Antibody Fv variants against a phosphotransferase

Phosphotransferase target: MMLSGPIGAGKSTVAHLLLPLLEGSWVYLEGDAFWKFIVRPGKRSRRESFHIIMRSMTAAAVPFARSGFDVLLDFSIPPDFLPTARRILKEIPIAFVALRPTIELCARRAAMRSEGKIKNYAPYREFYALFEDPKVATISDDNAPAATLAARLRDGLAAGEFNVGSSPQ

Starting Fv: VH: QVQLVESGPGRVKPSQTLSLTCTVSGDSDSEFFYTWNWIRQPAGKELEWIGRILNFGSTSYNPSLKSRVTISVDRSKNEFSLTLNSVTAADTAVYFCGRIDVLDKKFYWGQGTLVTVSS VL: AIQMTQSPSTLSASVGDRVTITCRASQDILGFIAWYQQKPGKAPKLLIYDAKTRYSGVPTRFSGSGSGTEFTLTISSLQPDDFASYYCQQALSPRTFGRGTKVEIK

Structure prediction before any mutation:
Amino acid sequence: MMLSGPIGAGKSTVAHLLLPLLEGSWVYLEGDAFWKFIVRPGKRSRRESFHIIMRSMTAAAVPFARSGFDVLLDFSIPPDFLPTARRILKEIPIAFVALRPTIELCARRAAMRSEGKIKNYAPYREFYALFEDPKVATISDDNAPAATLAARLRDGLAAGEFNVGSSPQ
Amino acid sequence: QVQLVESGPGRVKPSQTLSLTCTVSGDSDSEFFYTWNWIRQPAGKELEWIGRILNFGSTSYNPSLKSRVTISVDRSKNEFSLTLNSVTAADTAVYFCGRIDVLDKKFYWGQGTLVTVSS
Amino acid sequence: AIQMTQSPSTLSASVGDRVTITCRASQDILGFIAWYQQKPGKAPKLLIYDAKTRYSGVPTRFSGSGSGTEFTLTISSLQPDDFASYYCQQALSPRTFGRGTKVEIK
């Protein structure tokens, strides 16, 4: 399962409340941890590093999934990555959901994260726009508590609500 | 160096369709995290934002133009286009295309092309 | 749509002057404002985005400030190359520009 959304969407909070509700063997892969593996990016742009991290997280899910684990990927993965994710995962099922509160709430939370380092991620309005894809499952409830969102995600996952089509793009 | 070049007819008759193409060169990485924008400026007037499209086809348009405008992107050709229907003399302007590379914080603009709407 | 009221419309200044241009939004835009410089017959050039962030290669004499509905572009010491028109643009919703400020030689 890919749990996505812009910075400030509350993904990690929801993920930590979701994991105890899930039955079976689960692996949690968190994108900020993958950023820490890059000691020095060299000449790579932020975009290139971000894309390498998305590919690396997705590739790391493969051996866990083939060993019988379910995998939760927690990172701001834009829907544009889904064709690449399908190529890496092949026949492994993909579930994708974006947490996308209003831009007002997301921007406020993002400004508080990492001591107000919002400018280090991107021009934020353009960054938020990357998640405004009507073709992917999205949850946009500013008022829902994180525990309610976690229960919603558990139920939607069990029902196949977030499944992405099997055809490579 | 990334370069954007607008192309299309310099003159369009009233009531016809204005069509412009923006070709992007100097960049081999076409799959990621762009917004594709059009703006215009009538002679001696302020800049006007026309709209933008995302890589996956989601659009946002200036409400005053929304009923007449279409923006599309062809990622395989590294091109994006503007179509404006039912033009009038008020649509005479210099048209600029732009690409915002969101994660790299880079804003690229073309040099602009004049489109004149006249009989 | 969000209206951007930019002032003044024209400003006369000398080289070395401190220049201040303001934009007021019709609603809170969460700091999603950009500032552009444009010379006659040329494409606009981005100076500032997200209210305060200088674009790559922009001289440090250009700075942005403000929050909520009120925003300011400041040129700390005007240079000959700075005589141009300046536009603010809000980016929160479908983007809109201010009407511009022409900075002219005194």

The site includes helical residues R47, F50, H51, M54, D80, E104 and R125 to F127, along with L130 and the loop from E132 to K135. Target residues have no prefix, while H: and L: mark the antibody's heavy and light chains, each numbered sequentially. All structures here are computed, and variants are labelled by predicted interface scores, not by measured affinities. Each is built on and compared with the incumbent, the best design so far.

Variant 1 is H:F33I/H:D104Q/L:T53A. H:F33 lies against R47, F50, M54, P78 and L130, H:D104 pairs with R47, and L:T53 grazes K119. The result is far inferior by the score. Isoleucine reaches only P78 and L130, and glutamine keeps a hydrogen bond to S45 but loses the salt bridge. Either loss could matter.

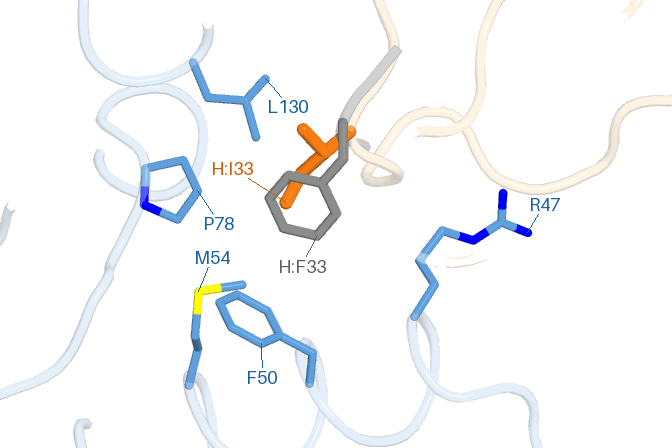
H:F33I near R47, F50, M54, P78 and L130, with the old side chain gray, the new one orange and the target blue. Here and below, any dashes link polar atoms that lie close in one sampled model; the description keeps to bonds found in a majority of the models.

Variant 2, H:T35I/H:L103M/L:R95K, changes two neighbours of E126 and a CDR-H3 leucine resting on R47, F50 and F127. It is superior by the score and becomes the incumbent. H:I35 and L:K95 preserve the E126 contacts, H:M103 also reaches R46, and H:D27 gains a salt bridge to R47. Flexible methionine may fit better, though the credit cannot be divided.

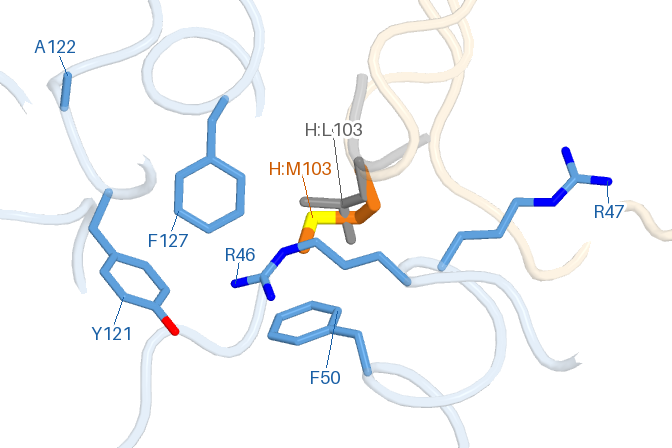
H:L103M among R46, R47, F50 and F127.

Variant 3, H:F32L/L:F32P, replaces a heavy-chain ring touching R47, E48 and H51 and a light-chain ring touching I103, P123 and R125. The score falls far below the incumbent's. No reliable pose emerges; both mutations remove aromatic surface, and proline may also distort CDR-L1.

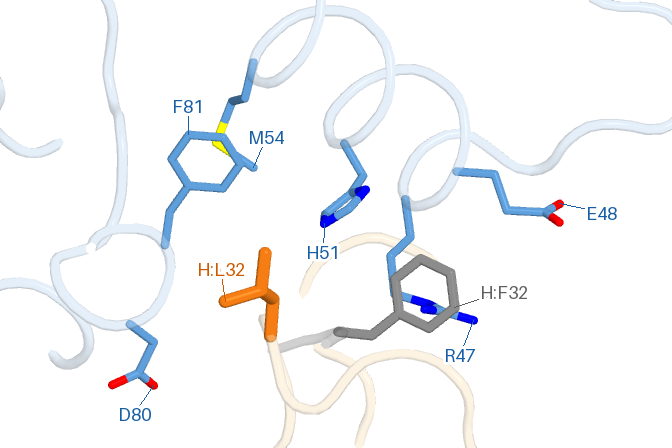
H:F32L near R47, E48 and H51.

Variant 4 is H:F33Y/H:F56K/H:V102F. All three original residues touch L130, with H:F56 also meeting D80, E132 and D133, and H:V102 meeting Y124, E126 and F127. It proves far inferior. The complex cannot be modelled with confidence, and crowding around L130 is one possible cause.

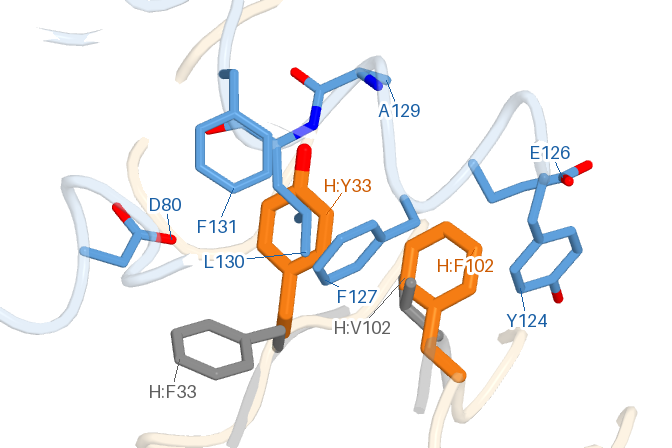
H:F33Y and H:V102F near D80, F127 and L130, laid onto the incumbent's pose.

In variant 5, H:Y34V/L:F32L, the tyrosine being replaced hydrogen-bonds to R47 and the phenylalanine covers I103, P123 and R125. By the score, this is inferior. Valine scarcely reaches R47 and leucine loses P123, suggesting that the smaller side chains cover too little.

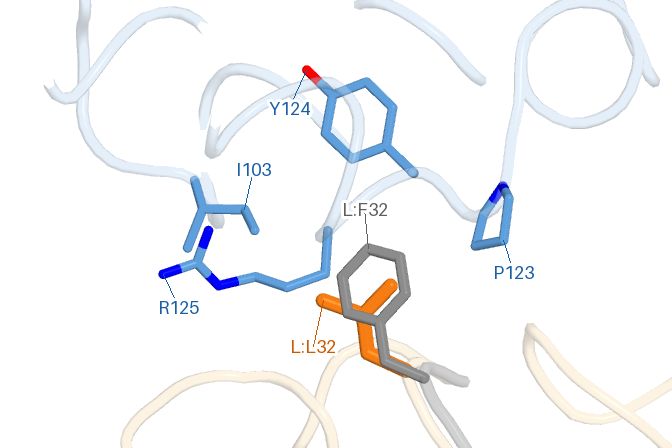
L:F32L beside I103, P123 and R125.

Variant 6, H:F56L/H:D104I/L:F32L, combines that light-chain mutation with changes to the ring near L130 and the aspartate that engages S45, R46 and R47. It scores as far inferior. The pose is uncertain, but isoleucine can supply neither the aspartate's charge nor its side-chain hydrogen bonds.

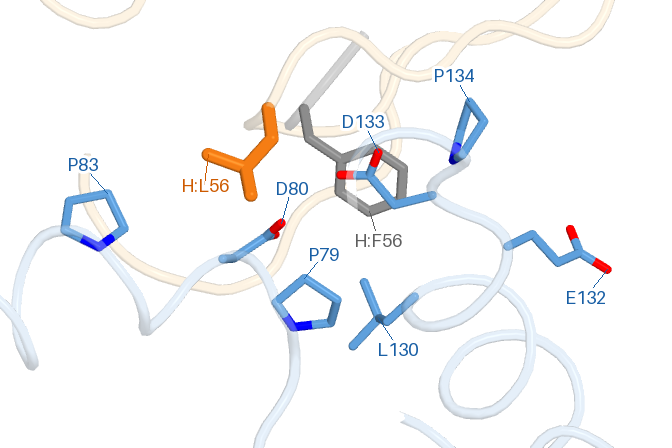
H:F56L near D80, L130, E132 and D133.

Variant 7 is H:D27F/L:F32L, altering a salt-bridge partner of R47 and, again, the ring over I103, P123 and R125. It too is far inferior, with no dependable pose. Since L:F32L still allows a pose in variant 5, suspicion falls on replacing the acid with a bulky ring.

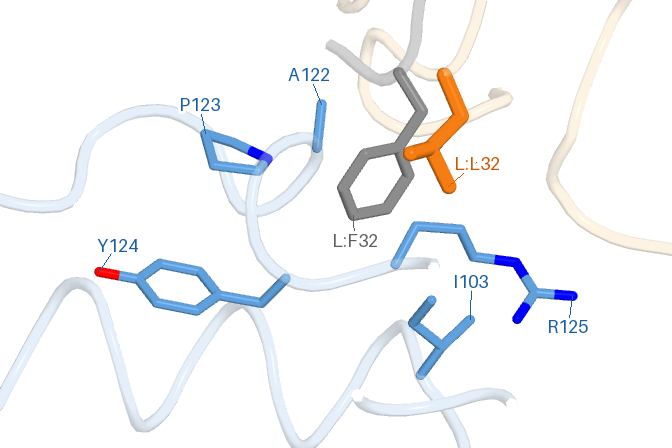
L:F32L with I103, P123 and R125.

Variant 8, H:M103W/H:K105I, changes the methionine against R46, R47, F50 and F127 and the lysine against Y124. The incumbent remains far superior by the score. No convincing complex forms in the prediction. Tryptophan may be too broad for a space that accepts leucine and methionine.

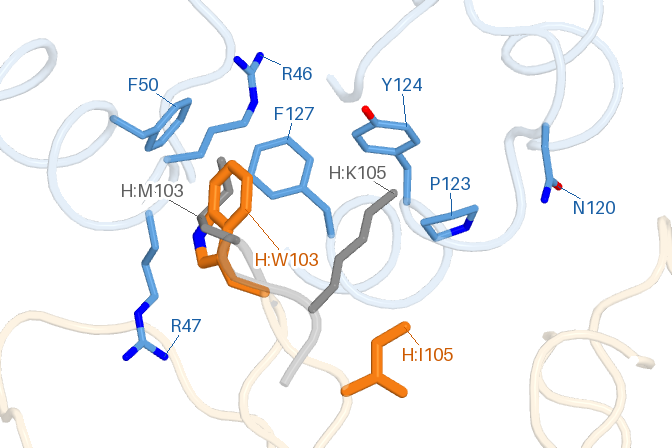
H:M103W and H:K105I near R47, F50, Y124 and F127.

Variant 9, H:L54T/H:V102N, replaces a leucine touching A129 and the valine set against Y124, E126, F127 and L130. Its score is far inferior and its pose unresolved. Polar groups probably suit this largely hydrophobic helix face poorly.

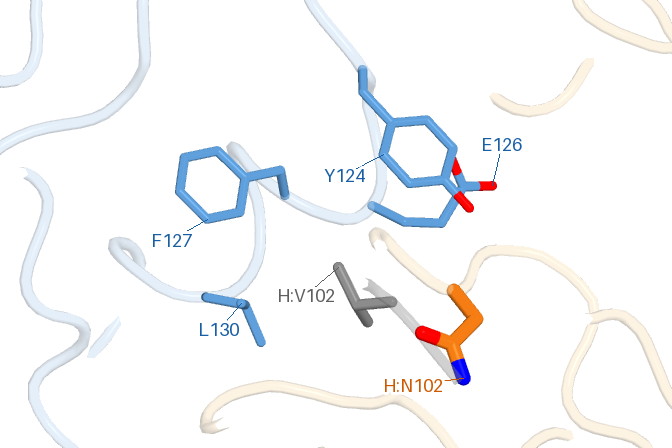
H:V102N near Y124, E126, F127 and L130, laid onto the incumbent's pose.

Variant 10 is H:F33Y/H:R99Y/L:L30H. Beforehand, H:F33 spans F50, M54, P78, D80 and L130, H:R99 sits near the like-charged R47, and L:L30 touches I103 and E104. The combination is far inferior. The pose shifts, with H:Y33 leaving P78 and L130 and L:H30 moving to N120. Removing a possible repulsion apparently does not offset this rearrangement.

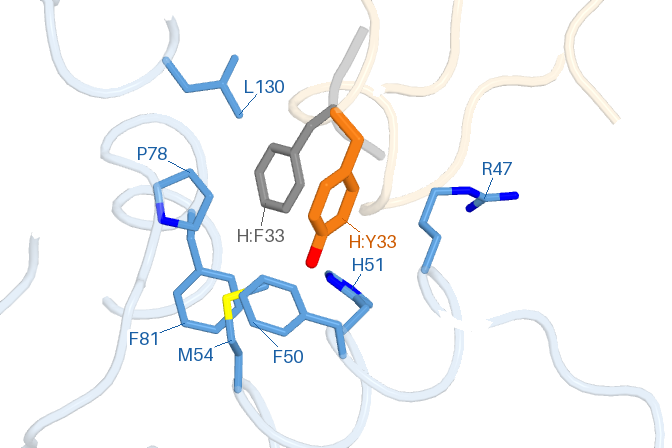
H:F33Y with R47, F50, H51, M54, P78 and L130.

Variant 11, H:F33G/H:S58T, removes that same heavy-chain ring and changes a serine that only brushes E132. Superior by the score, it takes over as incumbent. The H:G33 backbone hydrogen-bonds to R47 and D80, H:F32 moves onto F50 and M54, and H:T58 bonds to D133 and touches P134. The H:D27 salt bridge is lost. Glycine plausibly lets the loop settle while its neighbour takes over the packing, an option that isoleucine and tyrosine may not offer as well; threonine could also contribute.

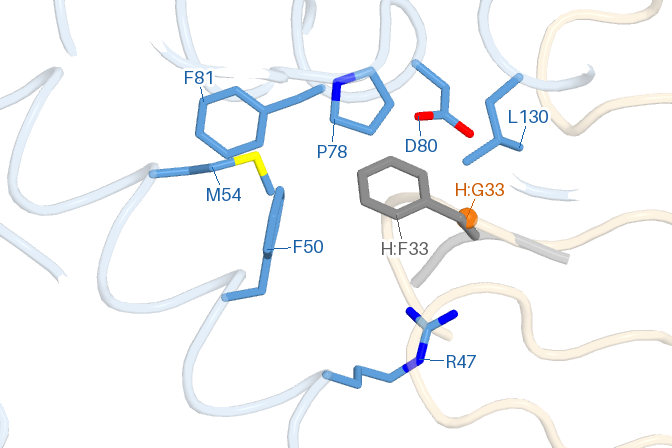
H:F33G near R47, F50, M54 and D80.

Variant 12 is H:Y34V/H:D101Y/L:D50L. Both heavy-chain residues rest on R47, H:D101 through a salt bridge as well, while L:D50 skims P123 and Y124. The score rates it far inferior. H:Y101 still touches R47 but cannot pair with its charge, and H:V34 hardly reaches it. Weaker support for this arginine is a likely cause.

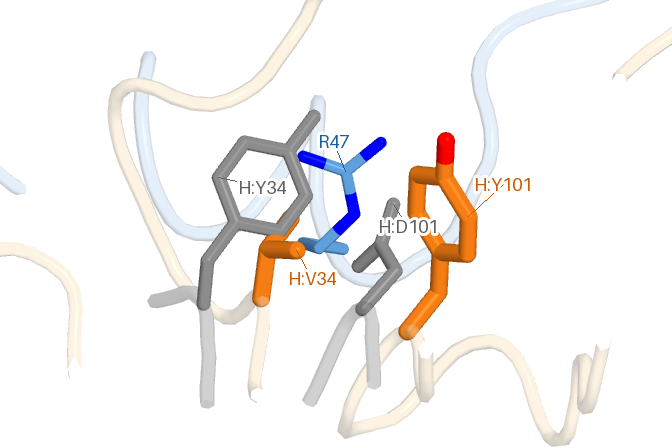
H:D101Y and H:Y34V beside R47.

Variant 13, H:Y34R/L:L30W, changes the tyrosine on R47 and the leucine on I103 and E104. It is inferior by the score. Tryptophan hydrogen-bonds to E104 but loses I103, and H:R34 only grazes D80. The H:F32 and H:G33 backbone bonds to R47 disappear, so H:Y34 may help position the loop.

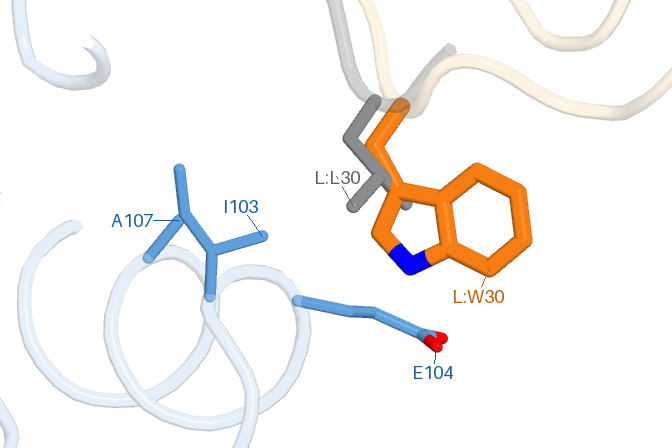
L:L30W near I103, E104 and A107.

Variant 14 is H:F56S/L:S93R. The phenylalanine now lies on P79, D80 and P83, and the serine has only marginal contact with R125. This pair is superior by the score and is carried forward. H:S56 hydrogen-bonds to D133 and, through its backbone, to K135, while L:R93 forms a salt bridge with E104. Either gain could explain the result. A small polar residue may suit this loop better than the lysine or leucine tried earlier.

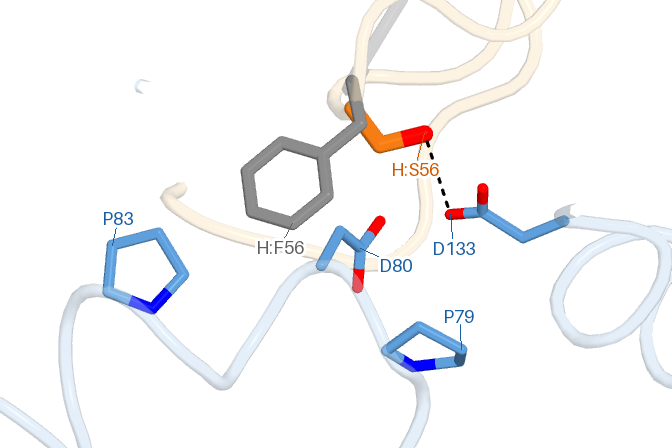
H:F56S with P79, D80, P83 and D133.

Variant 15 is H:E31S/H:F32R/L:R54L. H:E31 bonds to T84 and R87, H:F32 covers F50, H51, M54 and D80, and L:R54 has no lasting contact. A far inferior score follows. H:S31 loses contact, and H:R32 leaves F50 and M54, bonding to T84 near positive R87. Hydrophobic packing and charge pairing both appear to suffer.

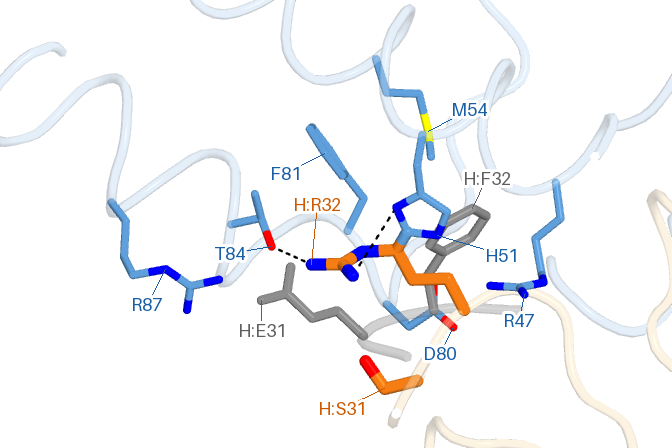
H:F32R and H:E31S near M54, D80, T84 and R87.

Variant 16, H:F32A/H:I100Y/H:D101R, alters that same ring, an isoleucine on E126 and the aspartate paired with R47. It comes out far inferior, without a trustworthy pose. Alanine removes most of the packing surface, and the new arginine would be expected to repel R47.

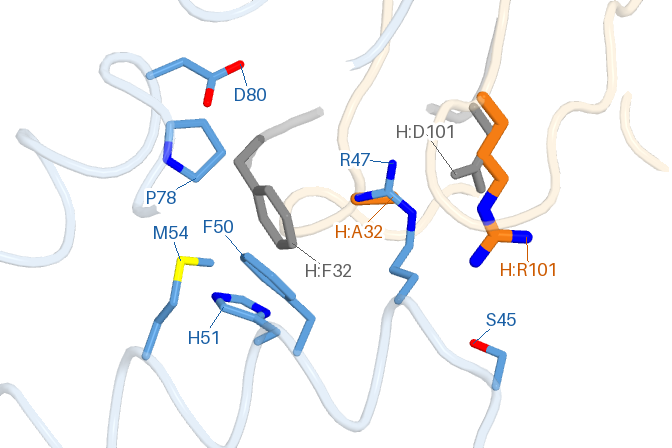
H:F32A and H:D101R near R47, F50 and M54, laid onto the incumbent's pose.

Variant 17 is H:R52F/H:V102W/L:A91E. H:R52 pairs with E132, H:V102 sits against Y124, E126, F127 and L130, and the L:A91 backbone bonds to R125. By the score it is far inferior. The E132 salt bridge goes, L:E91 approaches negative E126, and tryptophan reaches F50 and P78 while H:G33 loses its backbone bonds. Both charge mismatch and crowding are plausible.

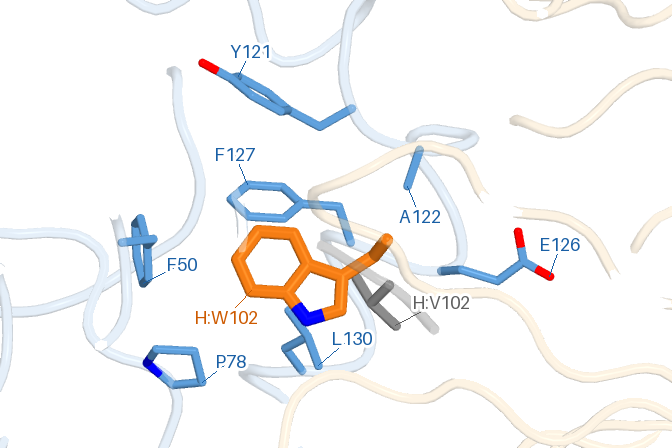
H:V102W among F50, P78, F127 and L130.

The best design is variant 14, carrying H:F33G/H:T35I/H:F56S/H:S58T/H:L103M/L:S93R/L:R95K. It is far superior to the start by the score, and its predicted interface is confident.

Final Fv: VH: QVQLVESGPGRVKPSQTLSLTCTVSGDSDSEFGYIWNWIRQPAGKELEWIGRILNSGTTSYNPSLKSRVTISVDRSKNEFSLTLNSVTAADTAVYFCGRIDVMDKKFYWGQGTLVTVSS VL: AIQMTQSPSTLSASVGDRVTITCRASQDILGFIAWYQQKPGKAPKLLIYDAKTRYSGVPTRFSGSGSGTEFTLTISSLQPDDFASYYCQQALRPKTFGRGTKVEIK

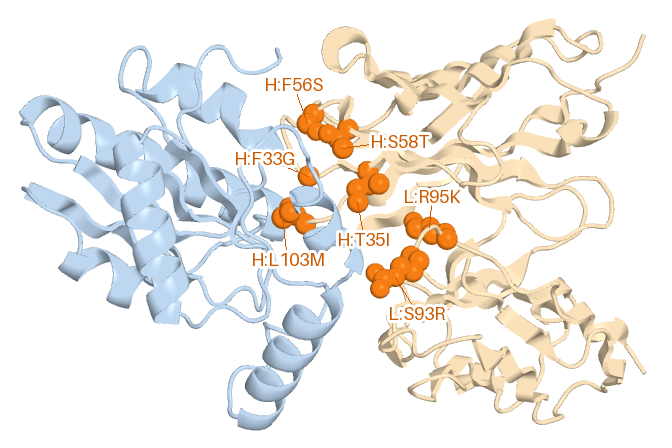
The final complex, with the target pale blue, the binder pale orange and side chains that differ from the start as orange spheres.

Because every variant combines mutations, preferences at single positions remain inferences. The predictions favor surrounding R47 with aspartates at H:101 and H:104, tyrosine at H:34 and backbone hydrogen bonds from CDR-H1, with glycine at H:33. The patch formed by F50, M54, F127 and L130 suits an aromatic H:F32, a compact H:V102 and a flexible H:M103, while L:F32 covers I103, P123 and R125.

Around these contacts, the predictions favor small hydroxyl side chains at H:56 and H:58 for D133, and complementary charges: H:E31 for R87, H:R52 for E132, L:R93 for E104 and L:K95 for E126. They argue against shrinking either F32 ring, adding bulk at H:102 or H:103, making H:102 polar, removing the acids beside R47, or placing like charges near R47, R87 or E126.